Q: The target is a STAS/SEC14 domain-containing protein from Hymenobacter.

Target sequence: MSYQARPPLLRASVTRALTFAEAMETLEVLLVHATHHRSPYWVVDRRSGPNEEPAELHSWMQEDYFPRVRAVLGQPPQVAFLVTPAELARLQEHRATAPQDWHTPAVHFGWFTQLPAAAAWLQVQRMPRPPNSSFC

Starting minibinder: MSISAARVADYLALYRAIRRHLARFQRRYPGVEVRLLIEPVDDDDGPRLRLVLEVDGEVALRVEKA

Predicted starting complex, target first:
Amino acid sequence: MSYQARPPLLRASVTRALTFAEAMETLEVLLVHATHHRSPYWVVDRRSGPNEEPAELHSWMQEDYFPRVRAVLGQPPQVAFLVTPAELARLQEHRATAPQDWHTPAVHFGWFTQLPAAAAWLQVQRMPRPPNSSFC
Amino acid sequence: MSISAARVADYLALYRAIRRHLARFQRRYPGVEVRLLIEPVDDDDGPRLRLVLEVDGEVALRVEKA
Repeated sequence: MSYQARPPLLRASVTRALTFAEAMETLEVLLVHATHHRSPYWVVDRRSGPNEEPAELHSWMQEDYFPRVRAVLGQPPQVAFLVTPAELARLQEHRATAPQDWHTPAVHFGWFTQLPAAAAWLQVQRMPRPPNSSFC
Repeated sequence: MSISAARVADYLALYRAIRRHLARFQRRYPGVEVRLLIEPVDDDDGPRLRLVLEVDGEVALRVEKA
């Protein structure tokens, strides 16, 4: 009999601008990696990458990619993005709080400028918990 | 301090699975050069393996299990 270890944290970094087709394939590679290790807990470091992504990519990620990731992993992925302070400021202009715990049916996001903060946020998600029920 | 034979075999299987995806992509986009590398890493978190995807000669993605 073997015990399942706590699912590992995946750390990915994106380091250049990509066309829509290239970006989709890069995300598929990430999914193959995450599926192999059974990890729904990702740190995606974008601090050295592109300042913006194609609008087509954003729509595809929401409508196709993340629903497939959820289906494969059995839960929505928990994705901590590492972004520059400038990008975080832009995100905060559109939201009441930052970093923000945010989720859709297919994915749960957080945005951070420092790796220790991102790792800590994911560590809370990875800890075993009692069933979600009323507590006496 | 060393990466186990089981871990290496595991990453070779992962590498082959990703190569199959990249082969389909490369047939559809033959003008795009794609390379996949397994890179050893040994830092404060210890020895481990990392996958590196290069697009047109430049690193596009690095992925590791932390």

A: All structures and binding outcomes here are computer predictions, not measurements.

Q: The binder's Asp10 hydrogen-bonds to target His36, Phe25 rests on target Ala21, Glu22 and Glu25, and Leu53 grazes target Thr26 and Val29. True or false: mutating aspartate 10 to histidine, phenylalanine 25 to tyrosine and leucine 53 to histidine weakens predicted binding.

A: True, greatly. No reliable pose emerges, so contacts cannot explain why.

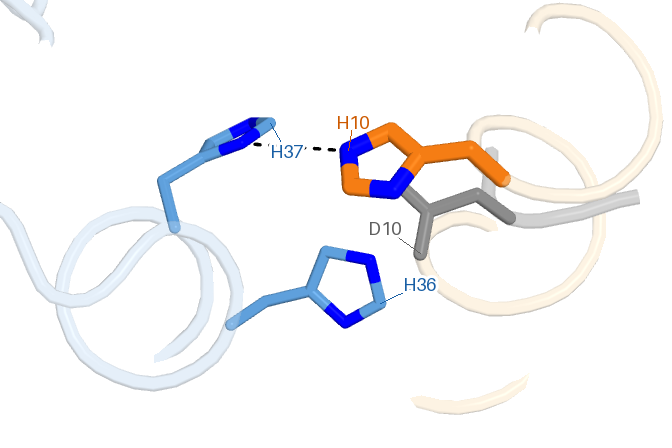
Aspartate 10 to histidine, with the old side chain gray, the new one orange and target His36 and His37 blue. Only one of the repeated predictions is pictured each time, with dashes for its possible hydrogen bonds; only those that persist from model to model count as bonds in the text.

Q: Binder Leu14 touches target Val32, His33 and His36, and Tyr29 meets target Ala21. Would leucine 14 to phenylalanine, tyrosine 29 to asparagine and leucine 53 to phenylalanine improve the binder?

A: Probably not; it looks far worse, with no dependable placement. The larger rings may crowd the interface.

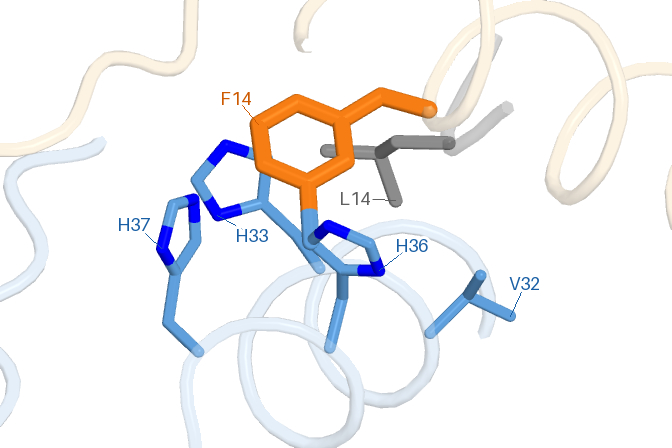
Leucine 14 to phenylalanine near target Val32, His33 and His36.

Q: On the binder's helix, His21 touches target Val32 and Arg28 has no steady partner; on its third strand, Glu64 pairs backbones with target Arg11. Do histidine 21 to arginine, arginine 28 to glutamate and glutamate 64 to aspartate give a stronger binder?

A: Yes, it is predicted stronger and becomes the baseline for further mutations. Asp64 keeps the pairing, while Arg21 forms salt bridges with target Glu25 and Glu28. That charge match plausibly helps, though no mutation is isolated.

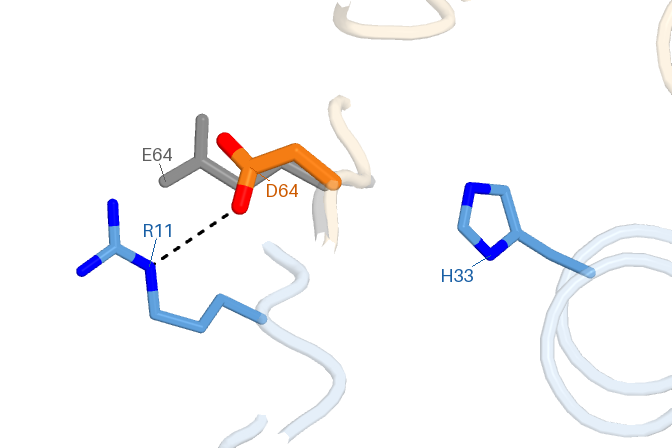
Glutamate 64 to aspartate near target Arg11 and His33.

Q: Binder Ala13 grazes target His36, Ala60 pairs with target Thr15, and Leu61 touches target Thr26. What is the outcome of alanine 13 to valine, alanine 60 to phenylalanine and leucine 61 to histidine?

A: Severely impaired predicted binding. Backbone hydrogen bonds to target Thr15 and Arg16 disappear, suggesting that the new rings disturb strand pairing.

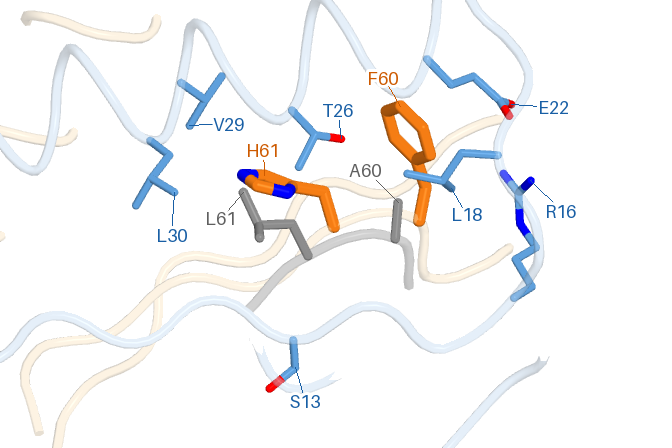
Alanine 60 to phenylalanine and leucine 61 to histidine near target Arg16, Leu18 and Thr26.

Q: Near the binder's end, Lys65 touches target Pro8 and His37. What follows from lysine 65 to methionine?

A: Improvement, as modelled, making this the baseline. Met65 keeps both contacts and adds target Leu9, Leu10 and His33. An uncharged, flexible chain probably suits this partly hydrophobic patch.

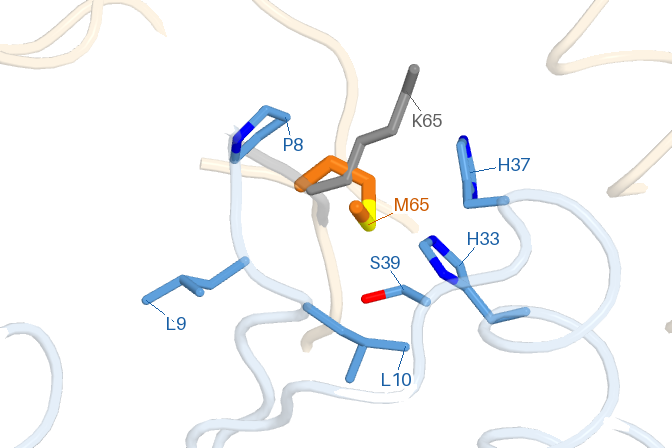
Lysine 65 to methionine near target Pro8, Leu10 and His37.

Q: Is aspartate 10 to serine, at the hydrogen bond to target His36, neutral?

A: Yes, predicted neutral, so the baseline stays. Serine loses some packing but still hydrogen-bonds to that histidine, which may suffice.

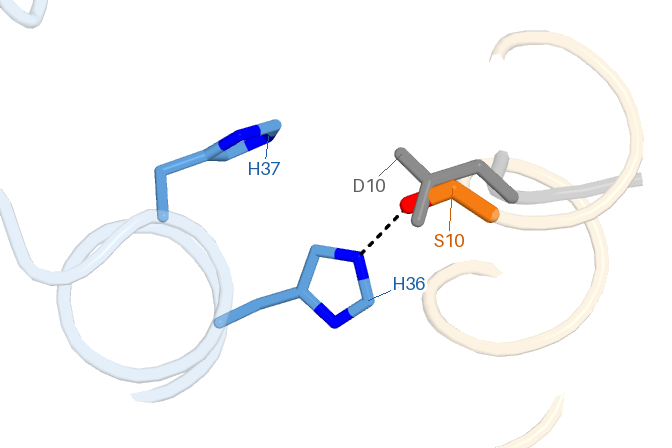
Aspartate 10 to serine near target His36 and His37.

Q: True or false: tyrosine 29 to phenylalanine, in the binder loop touching target Ala21, weakens predicted binding.

A: False; it barely shifts. The ring keeps that contact, so the hydroxyl seems dispensable.

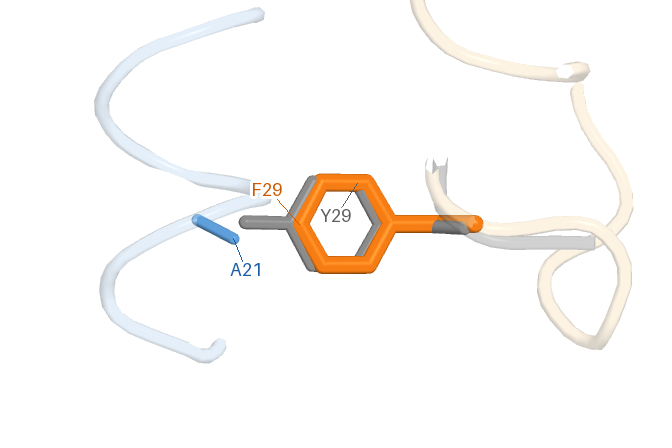
Tyrosine 29 to phenylalanine beside target Ala21.

Q: Binder Arg62 pairs backbones with target Ser13. Would arginine 62 to proline make the design better?

A: Probably not; it looks much worse, and its pose is uncertain. Proline lacks an amide hydrogen and constrains the backbone, likely breaking the pairing.

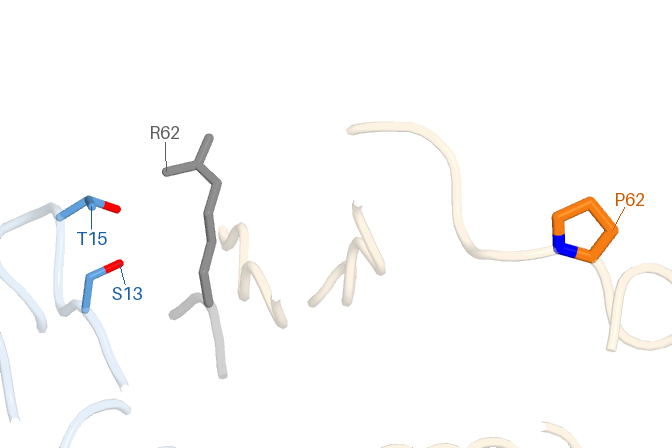
Arginine 62 to proline, overlaid on the baseline pose, near target Ser13 and Thr15.

Q: Binder Ala17 grazes target Val32, Leu53 touches target Thr26, and Val63 nestles among target Leu10, Ala12, Leu30 and His33. Do alanine 17 to leucine, leucine 53 to valine and valine 63 to isoleucine give a stronger binder?

A: No, it is predicted to bind about as well. Ile63 trades target Ala12 for Val29, while the other two make only marginal contact. These hydrophobic swaps seem tolerated together.

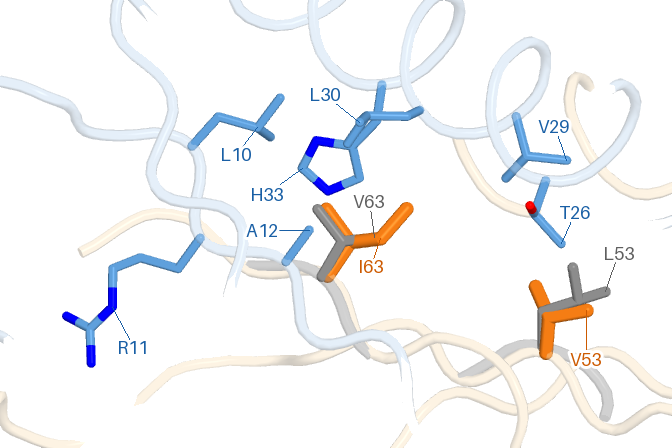
Valine 63 to isoleucine and leucine 53 to valine near target Leu10, Val29 and Leu30.

Q: Binder Ile18 lies against target Val29 and Val32. How would you characterise isoleucine 18 to leucine, with tyrosine 29 to glutamate and methionine 65 to arginine?

A: Impaired binding, by prediction. Leu18 and Glu29 retain their partners, but Arg65 loses target Leu9, Leu10 and His33, perhaps because charge suits that patch poorly.

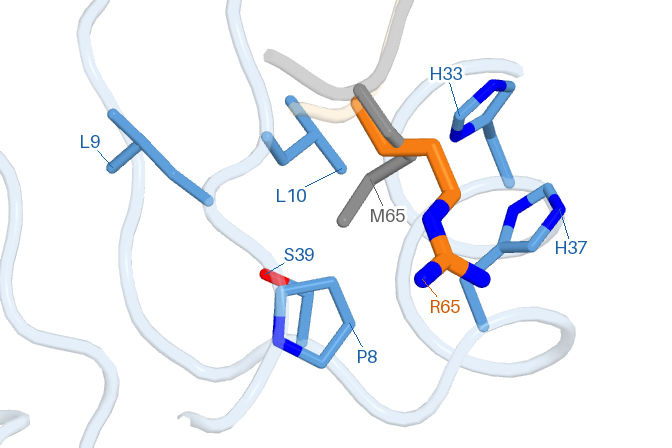
Methionine 65 to arginine near target Pro8, Leu10 and His37.

Q: Binder Leu22 touches target Glu25. What comes of leucine 22 to methionine, aspartate 10 to arginine and methionine 65 to glutamine?

A: Decline, predicted to be steep. Met22 makes little contact, Arg10 leaves target His36, and Gln65 keeps only target Pro8 and His37. Each loss could contribute.

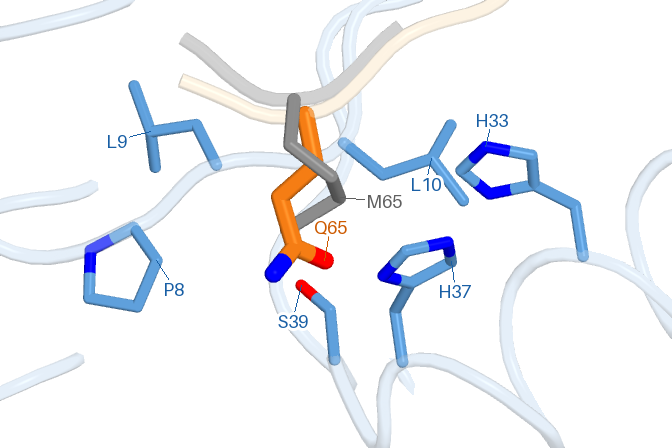
Methionine 65 to glutamine near target Pro8, Leu10 and His37.

Q: Binder Val59 has a backbone hydrogen bond with target Thr15. Is valine 59 to serine neutral?

A: Yes, neutral in the prediction. Serine adds a hydrogen bond to that threonine, possibly just replacing one with water.

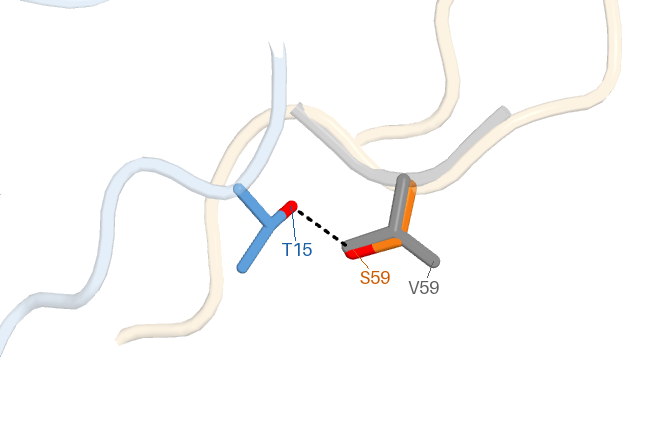
Valine 59 to serine beside target Thr15.

Q: Binder Tyr11 leans on target His37. True or false: tyrosine 11 to phenylalanine, phenylalanine 25 to tryptophan and arginine 62 to tyrosine together weaken predicted binding.

A: True, it weakens. Phe11 loses its contact and Trp25 loses target Ala21 and Glu22, apparently outweighing Tyr62's new packing against target Ser13 and Thr15.

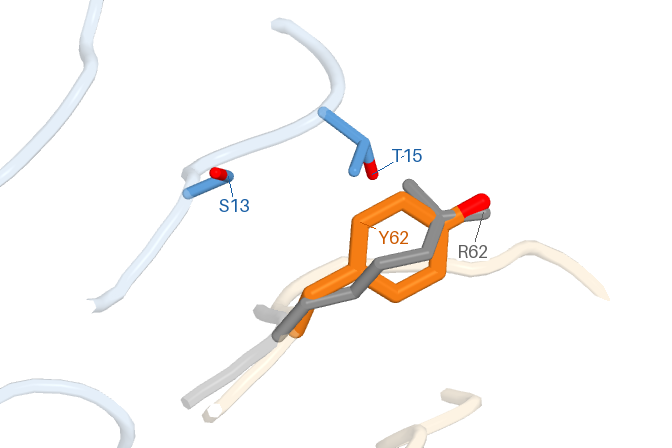
Arginine 62 to tyrosine near target Ser13 and Thr15.

Q: Binder Asp64 pairs backbones with target Arg11. Would aspartate 64 to arginine help?

A: Probably not; it looks far worse. The binder docks differently, with Arg64 pairing with target Ser134. Repulsion from target Arg11 is a plausible cause.

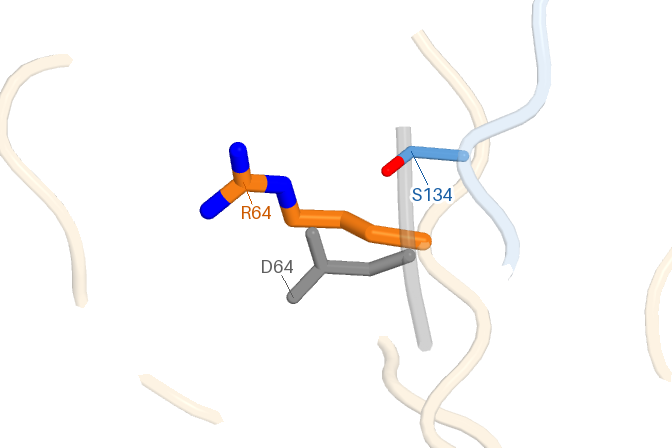
Aspartate 64 to arginine near target Ser134, with the baseline overlaid on the variant's pose.

Q: Binder Asp10 and Leu14 both touch target His36, and Glu58 brushes target Arg16. Do aspartate 10 to leucine, leucine 14 to phenylalanine and glutamate 58 to glycine give a stronger binder?

A: No, it is predicted much weaker. Phe14 keeps its partners, but Leu10 shifts to target His37 and displaces or accompanies the loss of Tyr11 there. Losing the hydrogen bond to target His36 may matter.

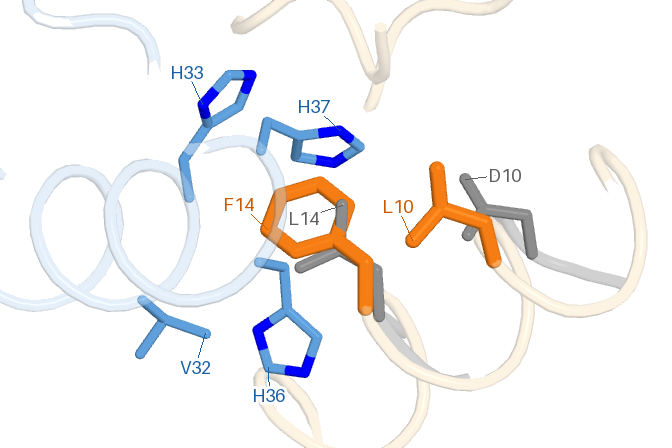
Leucine 14 to phenylalanine and aspartate 10 to leucine near target His33, His36 and His37.

Q: Binder Asp56 sits near the like-charged target Glu22. What is the outcome of aspartate 56 to serine, phenylalanine 25 to glutamine and methionine 65 to arginine?

A: Sharply impaired predicted binding. Gln25 retains only target Glu25, and Arg65 only target His37. Lost hydrophobic packing likely outweighs any relief from repulsion.

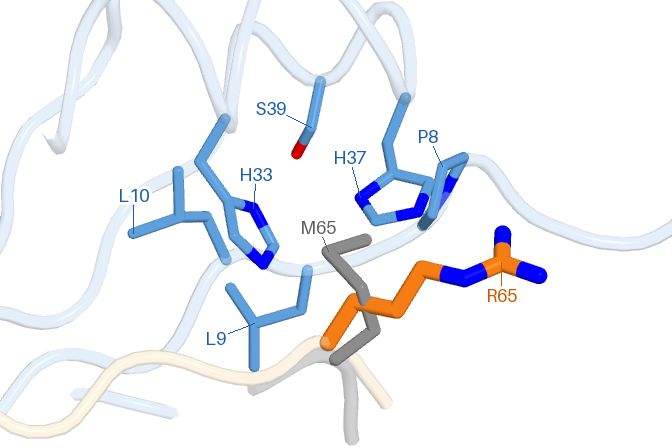
Methionine 65 to arginine near target Leu10, His33 and His37.

Q: Binder Val63 sits between the target's strand and helix. What follows from valine 63 to alanine, phenylalanine 25 to isoleucine and arginine 62 to tyrosine?

A: Decline, a large one as modelled. Ala63 scarcely reaches its neighbours, perhaps leaving a cavity. Tyr62 keeps the strand pairing, but Ile25 shifts toward target Glu28, and binder Arg21 loses its bridge to target Glu25.

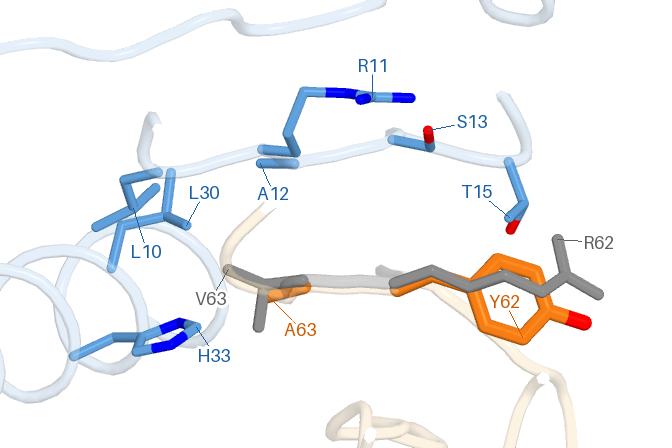
Valine 63 to alanine and arginine 62 to tyrosine near target Ala12, Ser13 and Leu30.

Q: Binder Phe25, Tyr29 and Val32 together cover target Ala21 and Glu22. Is combining phenylalanine 25 to leucine, tyrosine 29 to phenylalanine and valine 32 to asparagine neutral?

A: Yes, predicted neutral. Leu25 and Phe29 reach target Met24, and Asn32 hydrogen-bonds to target Glu25, possibly offsetting that glutamate's lost bridge to binder Arg21.

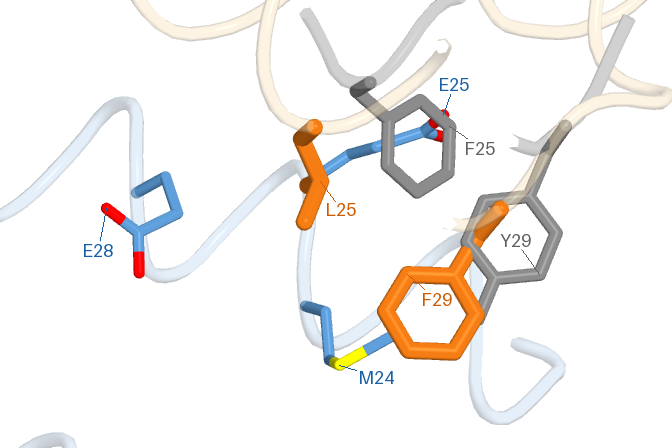
Phenylalanine 25 to leucine and tyrosine 29 to phenylalanine near target Met24 and Glu25, with the baseline overlaid on the variant's pose.

Q: Which design is best overall?

A: The one carrying histidine 21 to arginine, arginine 28 to glutamate, glutamate 64 to aspartate and lysine 65 to methionine, predicted to bind far better than the start.

Final sequence: MSISAARVADYLALYRAIRRRLARFQREYPGVEVRLLIEPVDDDDGPRLRLVLEVDGEVALRVDMA

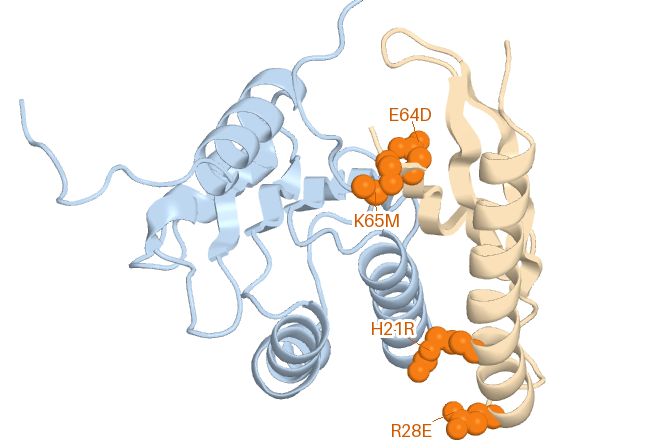
The final complex, with the target pale blue, the binder pale orange and mutated side chains as orange spheres.

Q: What does this target want from a binder?

A: The predictions favor a strand whose positions 60, 62, 64 and 66 pair with target Thr15, Ser13, Arg11 and Leu9. Along it, they favor valine or isoleucine at 63, an acidic residue at 64 and methionine at 65, the clearest single gain.

On the binder's helix, they favor a small hydrogen-bonding residue at 10, aliphatic chains at 14 and 18 against target Val32, arginine at 21 facing the target's glutamates, and phenylalanine at 25, with leucine tolerated alongside loop changes.

They disfavor proline at 62, arginine at 64, and charged or polar residues at 65. Rings at 14, 53, 60 or 61 and alanine at 63 also look risky, though these appear only in combination with other mutations.